# A Minibinder Against Paramecium Cathepsin L, Mutation by Mutation

The target is cathepsin L from Paramecium, a protease; the chain shown may be one domain of it.

Target sequence: MQKILSLLATALLISGLAFYNQNEEAHSFKTWQKNFNKFYTSNEETYRQVIFNQNVELINKHNSNPNKSYSMAVNQFADLTDEEFQSMYLGKPTYVKIDNIELSKGNTLGDADWASKMNPIKNQGNCGSCWTFSAIGAVEGFLAIRKGFKGVLSEQQLVDCAVDAGEGCNGGNSDLALDYIAEVGSVYERDYEYTAKDGVCKVKQGKVRIAGRENYGPNEDAIKKGIQNYPLSVSVDATYWKFYNQGVYDGACRDDFHNHAVVAVGFDYAGNWKIRNSWGEGWGEQGHIWLKPGNSCAVMTRVDGAI

Starting binder, 70 residues: MEFFELEKDGVKFLQSNEKLRDGKNIVHFFVKEPDAEETEHLAKLKVKDRKEAKKVFDFLSEKYLEAKRQ

Here is the predicted structure of the unmutated complex.
Amino acid sequence: MQKILSLLATALLISGLAFYNQNEEAHSFKTWQKNFNKFYTSNEETYRQVIFNQNVELINKHNSNPNKSYSMAVNQFADLTDEEFQSMYLGKPTYVKIDNIELSKGNTLGDADWASKMNPIKNQGNCGSCWTFSAIGAVEGFLAIRKGFKGVLSEQQLVDCAVDAGEGCNGGNSDLALDYIAEVGSVYERDYEYTAKDGVCKVKQGKVRIAGRENYGPNEDAIKKGIQNYPLSVSVDATYWKFYNQGVYDGACRDDFHNHAVVAVGFDYAGNWKIRNSWGEGWGEQGHIWLKPGNSCAVMTRVDGAI
Amino acid sequence: MEFFELEKDGVKFLQSNEKLRDGKNIVHFFVKEPDAEETEHLAKLKVKDRKEAKKVFDFLSEKYLEAKRQ
Repeated sequence: MQKILSLLATALLISGLAFYNQNEEAHSFKTWQKNFNKFYTSNEETYRQVIFNQNVELINKHNSNPNKSYSMAVNQFADLTDEEFQSMYLGKPTYVKIDNIELSKGNTLGDADWASKMNPIKNQGNCGSCWTFSAIGAVEGFLAIRKGFKGVLSEQQLVDCAVDAGEGCNGGNSDLALDYIAEVGSVYERDYEYTAKDGVCKVKQGKVRIAGRENYGPNEDAIKKGIQNYPLSVSVDATYWKFYNQGVYDGACRDDFHNHAVVAVGFDYAGNWKIRNSWGEGWGEQGHIWLKPGNSCAVMTRVDGAI
Repeated sequence: MEFFELEKDGVKFLQSNEKLRDGKNIVHFFVKEPDAEETEHLAKLKVKDRKEAKKVFDFLSEKYLEAKRQ
């Protein structure tokens, strides 16, 4: 009698420990805070914990779908509402009308991947400066591939000085930013460091230049041929990209407006676009996202390269 | 970010008040019962300004307590 009761108590304890360990995964708020160096006052901690738990539930629900083409992950944004994220990392929507889009009938161009030729992934922080990261990323890529230039260029120069291209942290136009670099020139990052804030322009010109800008029409094969030469600045609808982790993104996005600017650095044999972002290396696939072929997330609506 | 808080009849109320870069004022209203393990997120609202945010907080906390007394 006594030995049987002891065995039953031991079995129940083992079962409880197994369930307990399954529920203590890396998604606990305290573990996440430590991993991402997040510090809050008491009231903010309450707010952030509630938001975090809601985001984790959303992520887990998505990842439980056996038919998903991409995964989500808890990342540095897990304490943000959608409104906070969009305000910090996205620009104003720009609506576009696409009357002349020409889709590929199937990818016959092989592949391209310039990611290993690019400078390390950057982080725009809480500043709507994506337009500067898109332009500078395209220029850095072009210069590295075509000119052997290995320098890191300043986005802060564009935030502070490129007043005809944008309004610093309040958004701007990556095509006009490319024009600024051609006309005025860029300085090195080490000489004009990124602050994620609007500042006073500190330079009149830079010595690193491009000859100009080329706009690509909404022709998928032409854009992919262009990417085979060097990375291109593109605009996208990134509204729902917050928790993208890996795989080919087929989630919600529109093809008739854009609110973010990024760099197309390649495509695979299936024609999926490889996109370099500016939200740090910890977001997505080492700072990158894969989009389905075609005008996915408006990726074909504004495409410009350095020349 | 600003917070309003109130504890009454053993219930804790918290409201976050945030003005976003685009000028929108967003409030989040939370409640925690004395025997609850977690804070519950009851409402999210856009408001015009801090005065409206305060009116929302006072209204929601009072109506919650009234409903609980039923």

Every structure and every binding outcome described here was computed, and none has been measured in a laboratory.

1. The first variant carried Phe30Leu. Residue 30 lies in the binder's third strand, where the phenylalanine packed against the target's Tyr47 and Val50. Here is what Phe30Leu was predicted to do to this binder: it raised affinity, and leucine was carried forward. The new side chain still packed on Tyr47 and Val50. Nearby, the binder's Ile26 came into contact with the target's Glu83 and its His28 gained a hydrogen bond to Tyr47, while Arg21 lost its packing on Met88. Leucine is smaller than phenylalanine and just as greasy, so it may simply have suited this patch better, though the contacts at position 30 itself look much the same.

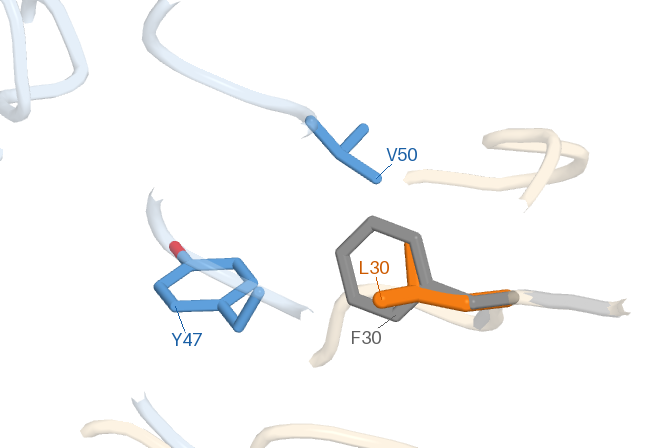
Phe30Leu in close-up, with the old binder laid onto the new pose: old side chain gray, new one orange, and the target's Tyr47 and Val50 blue. The close-ups each come from a single predicted structure, whose polar contacts are dashed; a bond that most other predictions lack is treated as absent in the text.

2. The next variant combined two mutations, Ser16Gln and Arg21Leu. Ser16, in the second strand, packed on the target's Tyr47. Arg21, in the loop that follows, was busier: its backbone hydrogen-bonded to Ser87, and its side chain hydrogen-bonded to the backbone of Ser87 and to Asn126. Under the paired variant, interaction with the target was predicted to be strongly disfavoured, and both mutations were dropped. The model could not place this variant with confidence, so there are no new contacts to compare. Leucine cannot make the hydrogen bonds of arginine's side chain, which may have contributed, but the larger residue at position 16 was never tested alone and the blame cannot be divided.

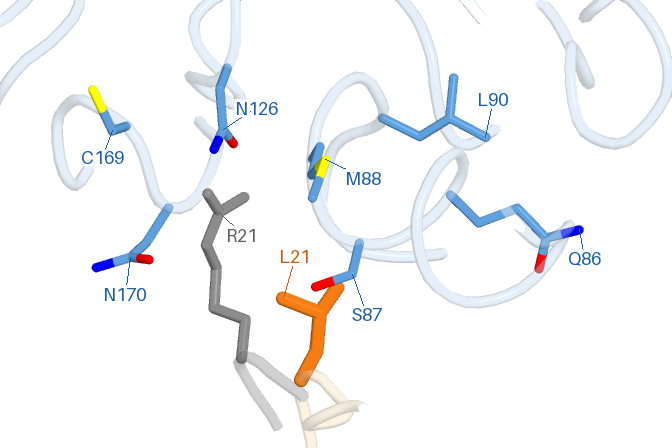
Arg21Leu, with the variant laid onto the earlier design's pose, near the target's Gln86, Ser87, Met88, Leu90, Asn126, Cys169 and Asn170.

3. Glu37Phe came next, in the loop between the third and fourth strands. The glutamate had no steady contact with the target. Glu37Phe, binder against the target: about level with the best design so far, by prediction, so the glutamate stayed. The phenylalanine found no lasting contact either. A side chain that touches nothing before or after the change has little obvious way to alter binding, even when it goes from charged to aromatic.

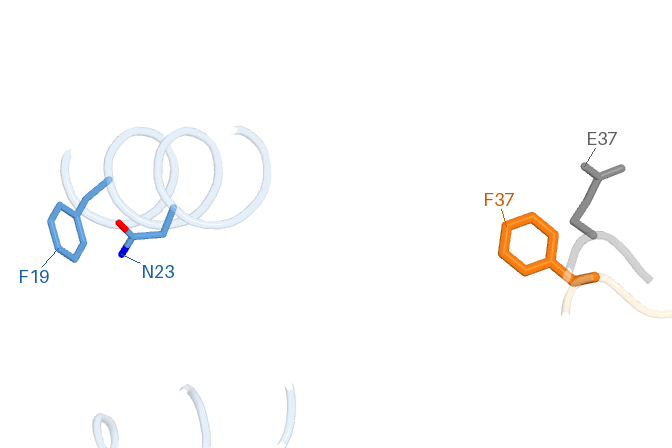
Glu37Phe in close-up, with the target's Phe19 and Asn23.

4. Leu30Asp returned to the third strand. The leucine there packed on the target's Tyr47 and Val50. The mutation was predicted to render the binder far less potent at binding the target than the best design so far, and the leucine was kept. No reliable pose came out of the modelling. The probable reason is polarity: aspartate puts a negative charge where a nonpolar side chain had been resting on a tyrosine and a valine, and neither can repay the cost of stripping water from that charge.

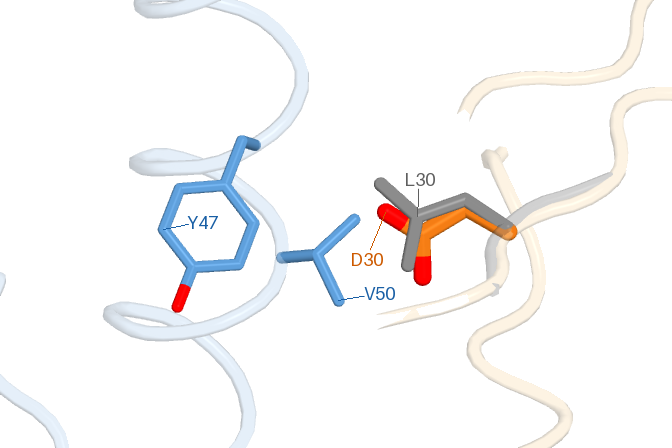
Leu30Asp, with the variant laid onto the earlier design's pose, beside the target's Tyr47 and Val50.

5. This variant paired Leu14Asn with Glu38Gln. Leu14, in the second strand, packed on the target's Asn43 and Thr46. Glu38, in the loop before the fourth strand, had no steady contact. In silico, the variant's affinity declined steeply relative to the best design so far, and neither mutation was kept. Its pose was too uncertain to read. The leucine was the one with contacts to lose, and swapping it for a polar asparagine may have weakened that packing, but the two changes were not tested separately.

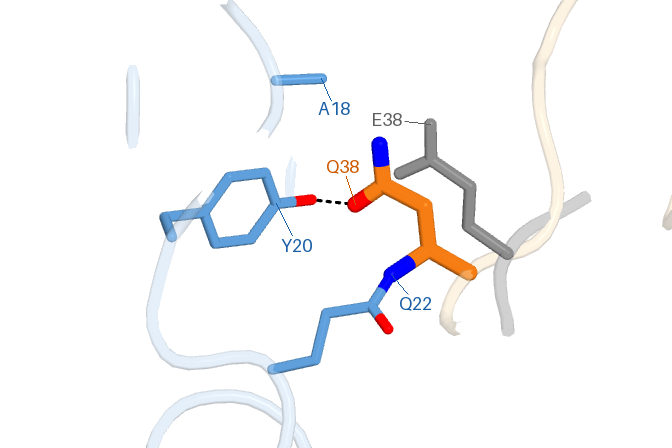
Glu38Gln in close-up, with the target's Ala18, Tyr20 and Gln22.

6. His41Phe changed a residue in the fourth strand. The histidine packed on the target's Val50 and Gln54 and also hydrogen-bonded to Gln54. Here is what the model expected of His41Phe: it lowered affinity by a wide margin, and the histidine stayed. Phenylalanine still packed on Val50 and Gln54, but the hydrogen bond was gone, the whole pose moved, and the binder's Arg21 lost its bond to Asn126. Phenylalanine is aromatic like histidine but cannot hydrogen-bond through its side chain, so the lost bond to Gln54 is a likely part of the cost.

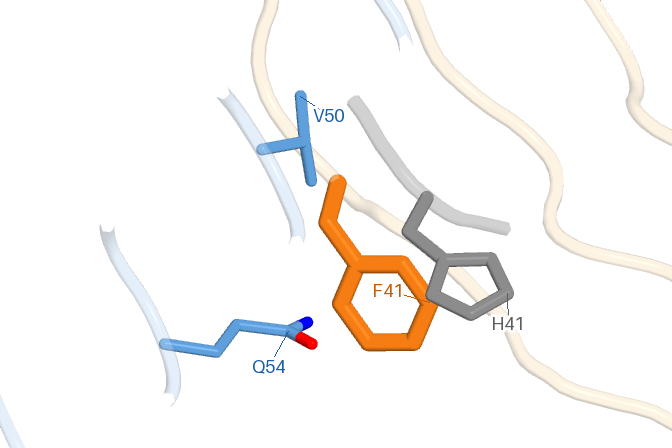
His41Phe in close-up, with the target's Val50 and Gln54.

7. Glu18Phe and Glu38Ala were made together. Glu18, in the second strand, packed on the target's Glu84, putting two negative charges close together. Glu38, in the loop before the fourth strand, had no steady contact. Under this variant, interaction with the target was predicted to be favoured, and both mutations were carried forward. Phe18 packed on Glu84 and Ser87, and Ala38 now rested on Gln22. Arg21 gained a side-chain hydrogen bond to the backbone of Leu90, but lost its own backbone's bond to Ser87 and its side chain's bond to Asn126; Leu20 also let go of Glu83. Removing the repulsion between Glu18 and Glu84 is a plausible source of the gain, though Glu38Ala may have shared in it.

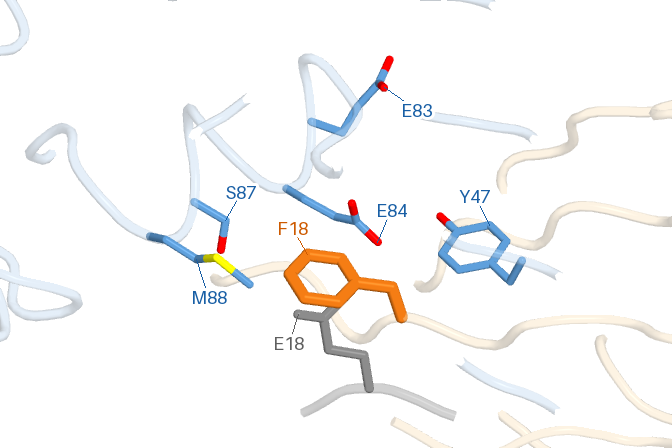
Glu18Phe in close-up, with the target's Tyr47, Glu83, Glu84, Ser87 and Met88.

8. Phe3Lys and Leu42Lys were the next pair. Phe3, in the first strand, packed on the target's Asn43, Glu44 and Tyr47. Leu42, in the fourth strand, had no steady contact with the target. Phe3Lys with Leu42Lys, binder against the target: a large predicted regression from the best design so far, so both were discarded. The variant had no trustworthy pose. Lysine at position 3 could in principle have attracted Glu44, yet any such attraction did not make up for what was lost. Giving up the aromatic packing is one likely cause, but a new charge at position 42 could also have done harm.

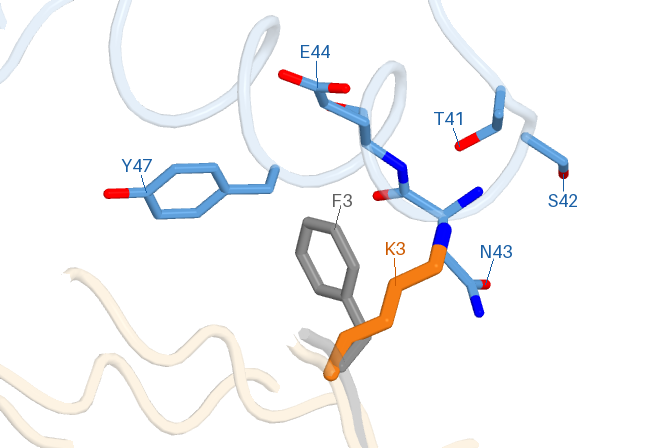
Phe3Lys, with the variant laid onto the earlier design's pose, near the target's Thr41, Ser42, Asn43, Glu44 and Tyr47.

9. His41Leu revisited the fourth strand, where the histidine packed on the target's Val50 and Gln54 and hydrogen-bonded to Gln54. The mutation was predicted to leave the binder much less potent at binding the target than the best design so far, and the histidine was retained. Leucine only grazed Val50 and Gln54 and made no hydrogen bond. The binder's His28 picked up one to Tyr47, which evidently did not compensate. As with phenylalanine here, a nonpolar side chain could not replace the bond to Gln54, and this time most of the packing went too.

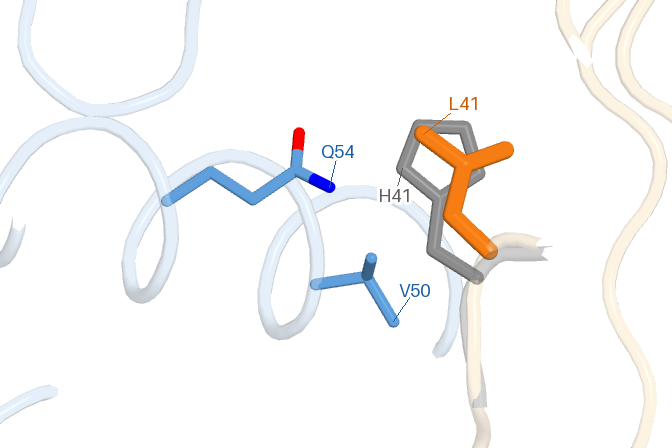
His41Leu in close-up, with the target's Val50 and Gln54.

10. Phe3Tyr was a smaller change in the first strand, adding a hydroxyl to the ring that packed on the target's Asn43, Glu44 and Tyr47. In silico, the variant's affinity fell far below that of the best design so far, and the phenylalanine stayed. Tyrosine packed on the same three residues; the only listed loss was Glu37's contact with Gln22, some way off in a loop. The contacts do not explain so large a drop. The added hydroxyl may have been costly to bury without a hydrogen-bonding partner, but that is a guess.

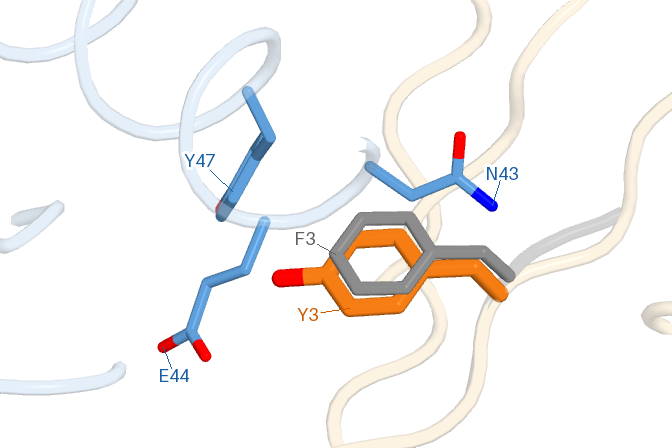
Phe3Tyr in close-up, with the target's Asn43, Glu44 and Tyr47.

11. Phe18Tyr made the same kind of change in the second strand, where the phenylalanine packed on the target's Glu84 and Ser87. Here is what Phe18Tyr did to this binder in the model: it lowered affinity substantially, and the phenylalanine was kept. On paper the tyrosine did more, packing on Glu84, Ser87 and Met88 and hydrogen-bonding to Ser87. The contacts therefore point the opposite way from the outcome, and leave it unexplained. It is a useful reminder that a longer list of contacts need not mean a better predicted binder.

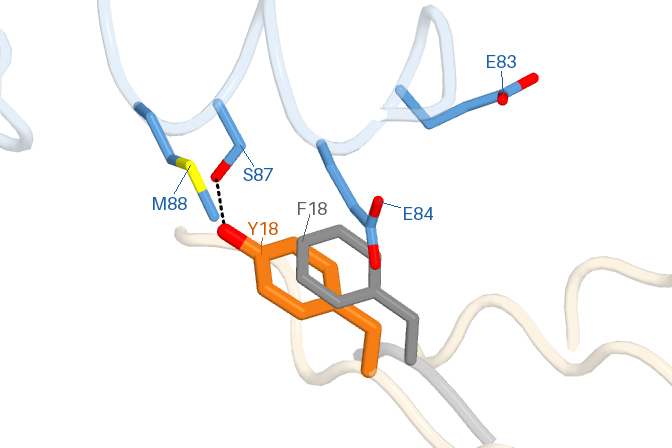
Phe18Tyr in close-up, with the target's Glu83, Glu84, Ser87 and Met88.

12. Leu30Ala was combined with Lys44Glu. Leu30 packed on the target's Tyr47 and Val50 from the third strand, and Lys44, in the fourth, formed a salt bridge with Glu83. Under this variant, interaction with the target was predicted to be heavily disfavoured, and neither mutation was adopted. Again the pose was not dependable. Both changes have a plain drawback: alanine offers less surface for packing, and glutamate replaces an attraction to Glu83 with a repulsion. How much each contributed is unknown.

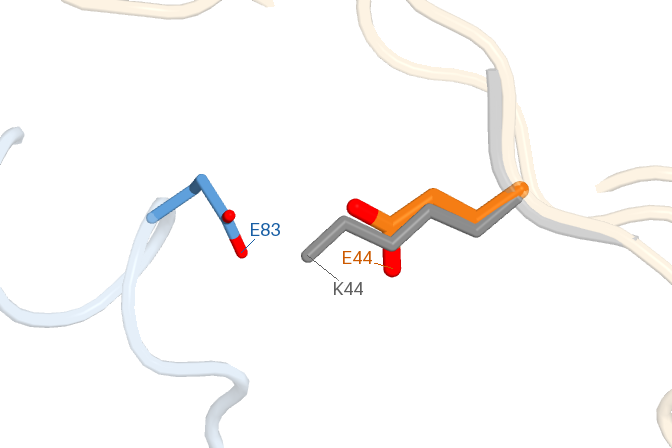
Lys44Glu, with the variant laid onto the earlier design's pose, beside the target's Glu83.

13. Arg21Gln and Leu30Ile were tried together. Arg21's side chain packed on the target's Ser87 and hydrogen-bonded to the backbones of Ser87 and Leu90; Leu30 packed on Tyr47 and Val50. Arg21Gln with Leu30Ile, binder against the target: a marked regression from the best design so far, by prediction, and both were left behind. Gln21 held no steady contact, while Ile30 kept both of its neighbours. The pose shifted, bringing the binder's Phe18 and Leu20 against Glu83. The lost arginine bonds are the clearest deficit, though the isoleucine cannot be cleared of a part in it.

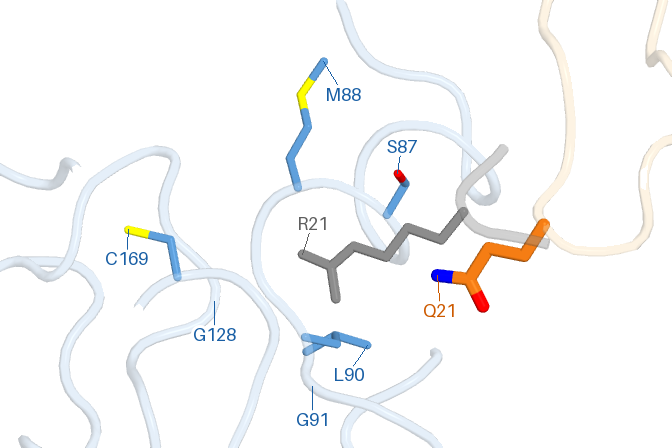
Arg21Gln in close-up, with the target's Ser87, Met88, Leu90, Gly91, Gly128 and Cys169.

14. Ile26Lys was paired with Lys63Asn. Ile26, in the third strand, packed on the target's Glu83, while Lys63, in the binder's helix, had no steady contact. The pair was predicted to render the binder far less potent at binding the target than the best design so far, and it was not kept. No confident placement was available. A lysine near Glu83 might look attractive on charge alone, but that did not rescue the variant; losing a nonpolar side chain at position 26 may have mattered more, with Lys63Asn an untested partner.

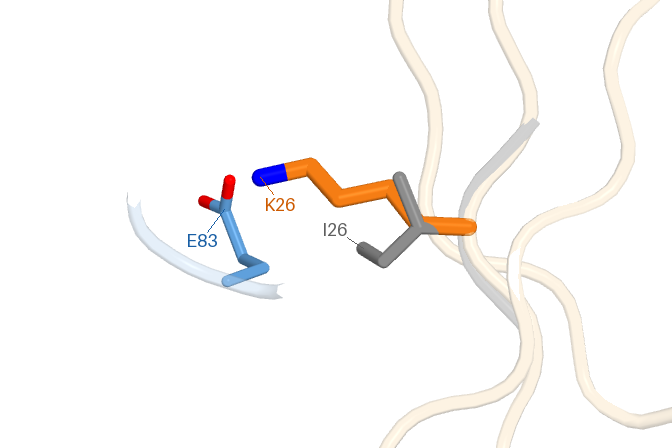
Ile26Lys, with the variant laid onto the earlier design's pose, beside the target's Glu83.

15. Lys63Leu altered the helix on its own, at a residue with no steady contact with the target. In silico, the variant's affinity was roughly on par with the best design so far, so the lysine stayed. Leucine made no steady contact either, and although Glu37 lost its touch on Gln22, the prediction hardly moved. The likely reason is that this position sits outside the working interface.

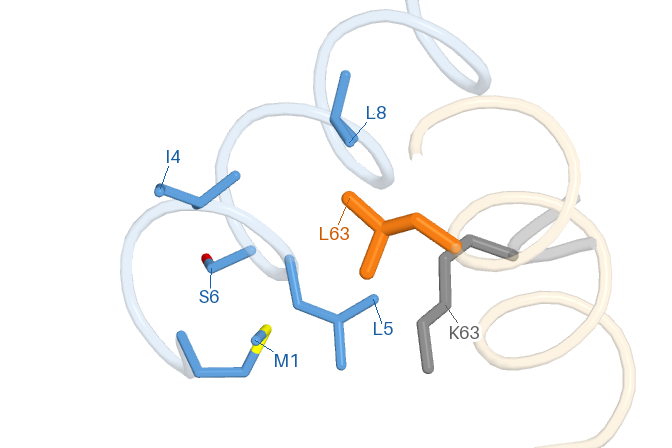
Lys63Leu in close-up, with the target's Met1, Ile4, Leu5, Ser6 and Leu8.

The best design overall was the one from the seventh variant, which carries Glu18Phe, Phe30Leu and Glu38Ala and is predicted to bind better than the starting binder.

Final binder: MEFFELEKDGVKFLQSNFKLRDGKNIVHFLVKEPDAEATEHLAKLKVKDRKEAKKVFDFLSEKYLEAKRQ

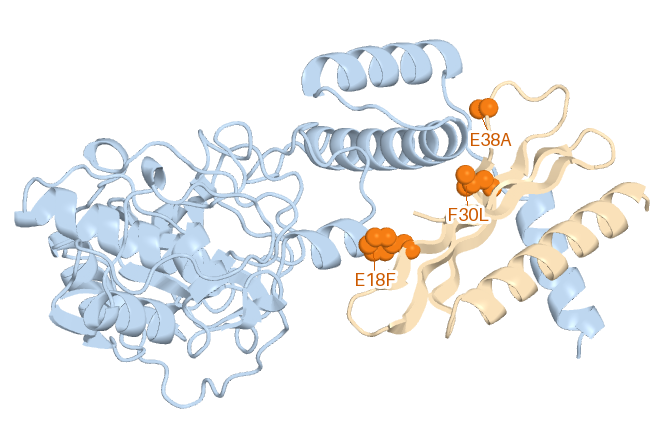
The whole final complex, with the target pale blue, the binder pale orange, and the side chains that differ from the start shown as orange spheres.

What does this target want from a binder? The predictions favor a nonpolar core around the target's Tyr47 and Val50, edged by a few well-placed polar groups. Position 30 favors leucine: it outdid phenylalanine, and aspartate fared badly. Alanine and isoleucine also fell short, but only alongside other mutations. Position 3 favors phenylalanine, since even tyrosine was costly. Position 18 favors phenylalanine over tyrosine, and probably over glutamate, which sat too near Glu84. Leu14 and Ile26 look worth keeping nonpolar, although neither was tested alone.

Among the polar positions, His41 has the firmest case: it both packs and hydrogen-bonds to Gln54, and two nonpolar replacements failed to match it. Arg21, reaching the backbones of Ser87 and Leu90, and Lys44, paired with Glu83, are best left alone too, with the caution that their replacements always came with a second change. Positions 37 and 63 seem free to vary, judging by the single substitution tried at each.

The things to avoid are negative charge facing Glu83 and Glu84, charge set against the Tyr47 and Val50 patch, and the assumption that an added hydroxyl or an extra hydrogen bond must help.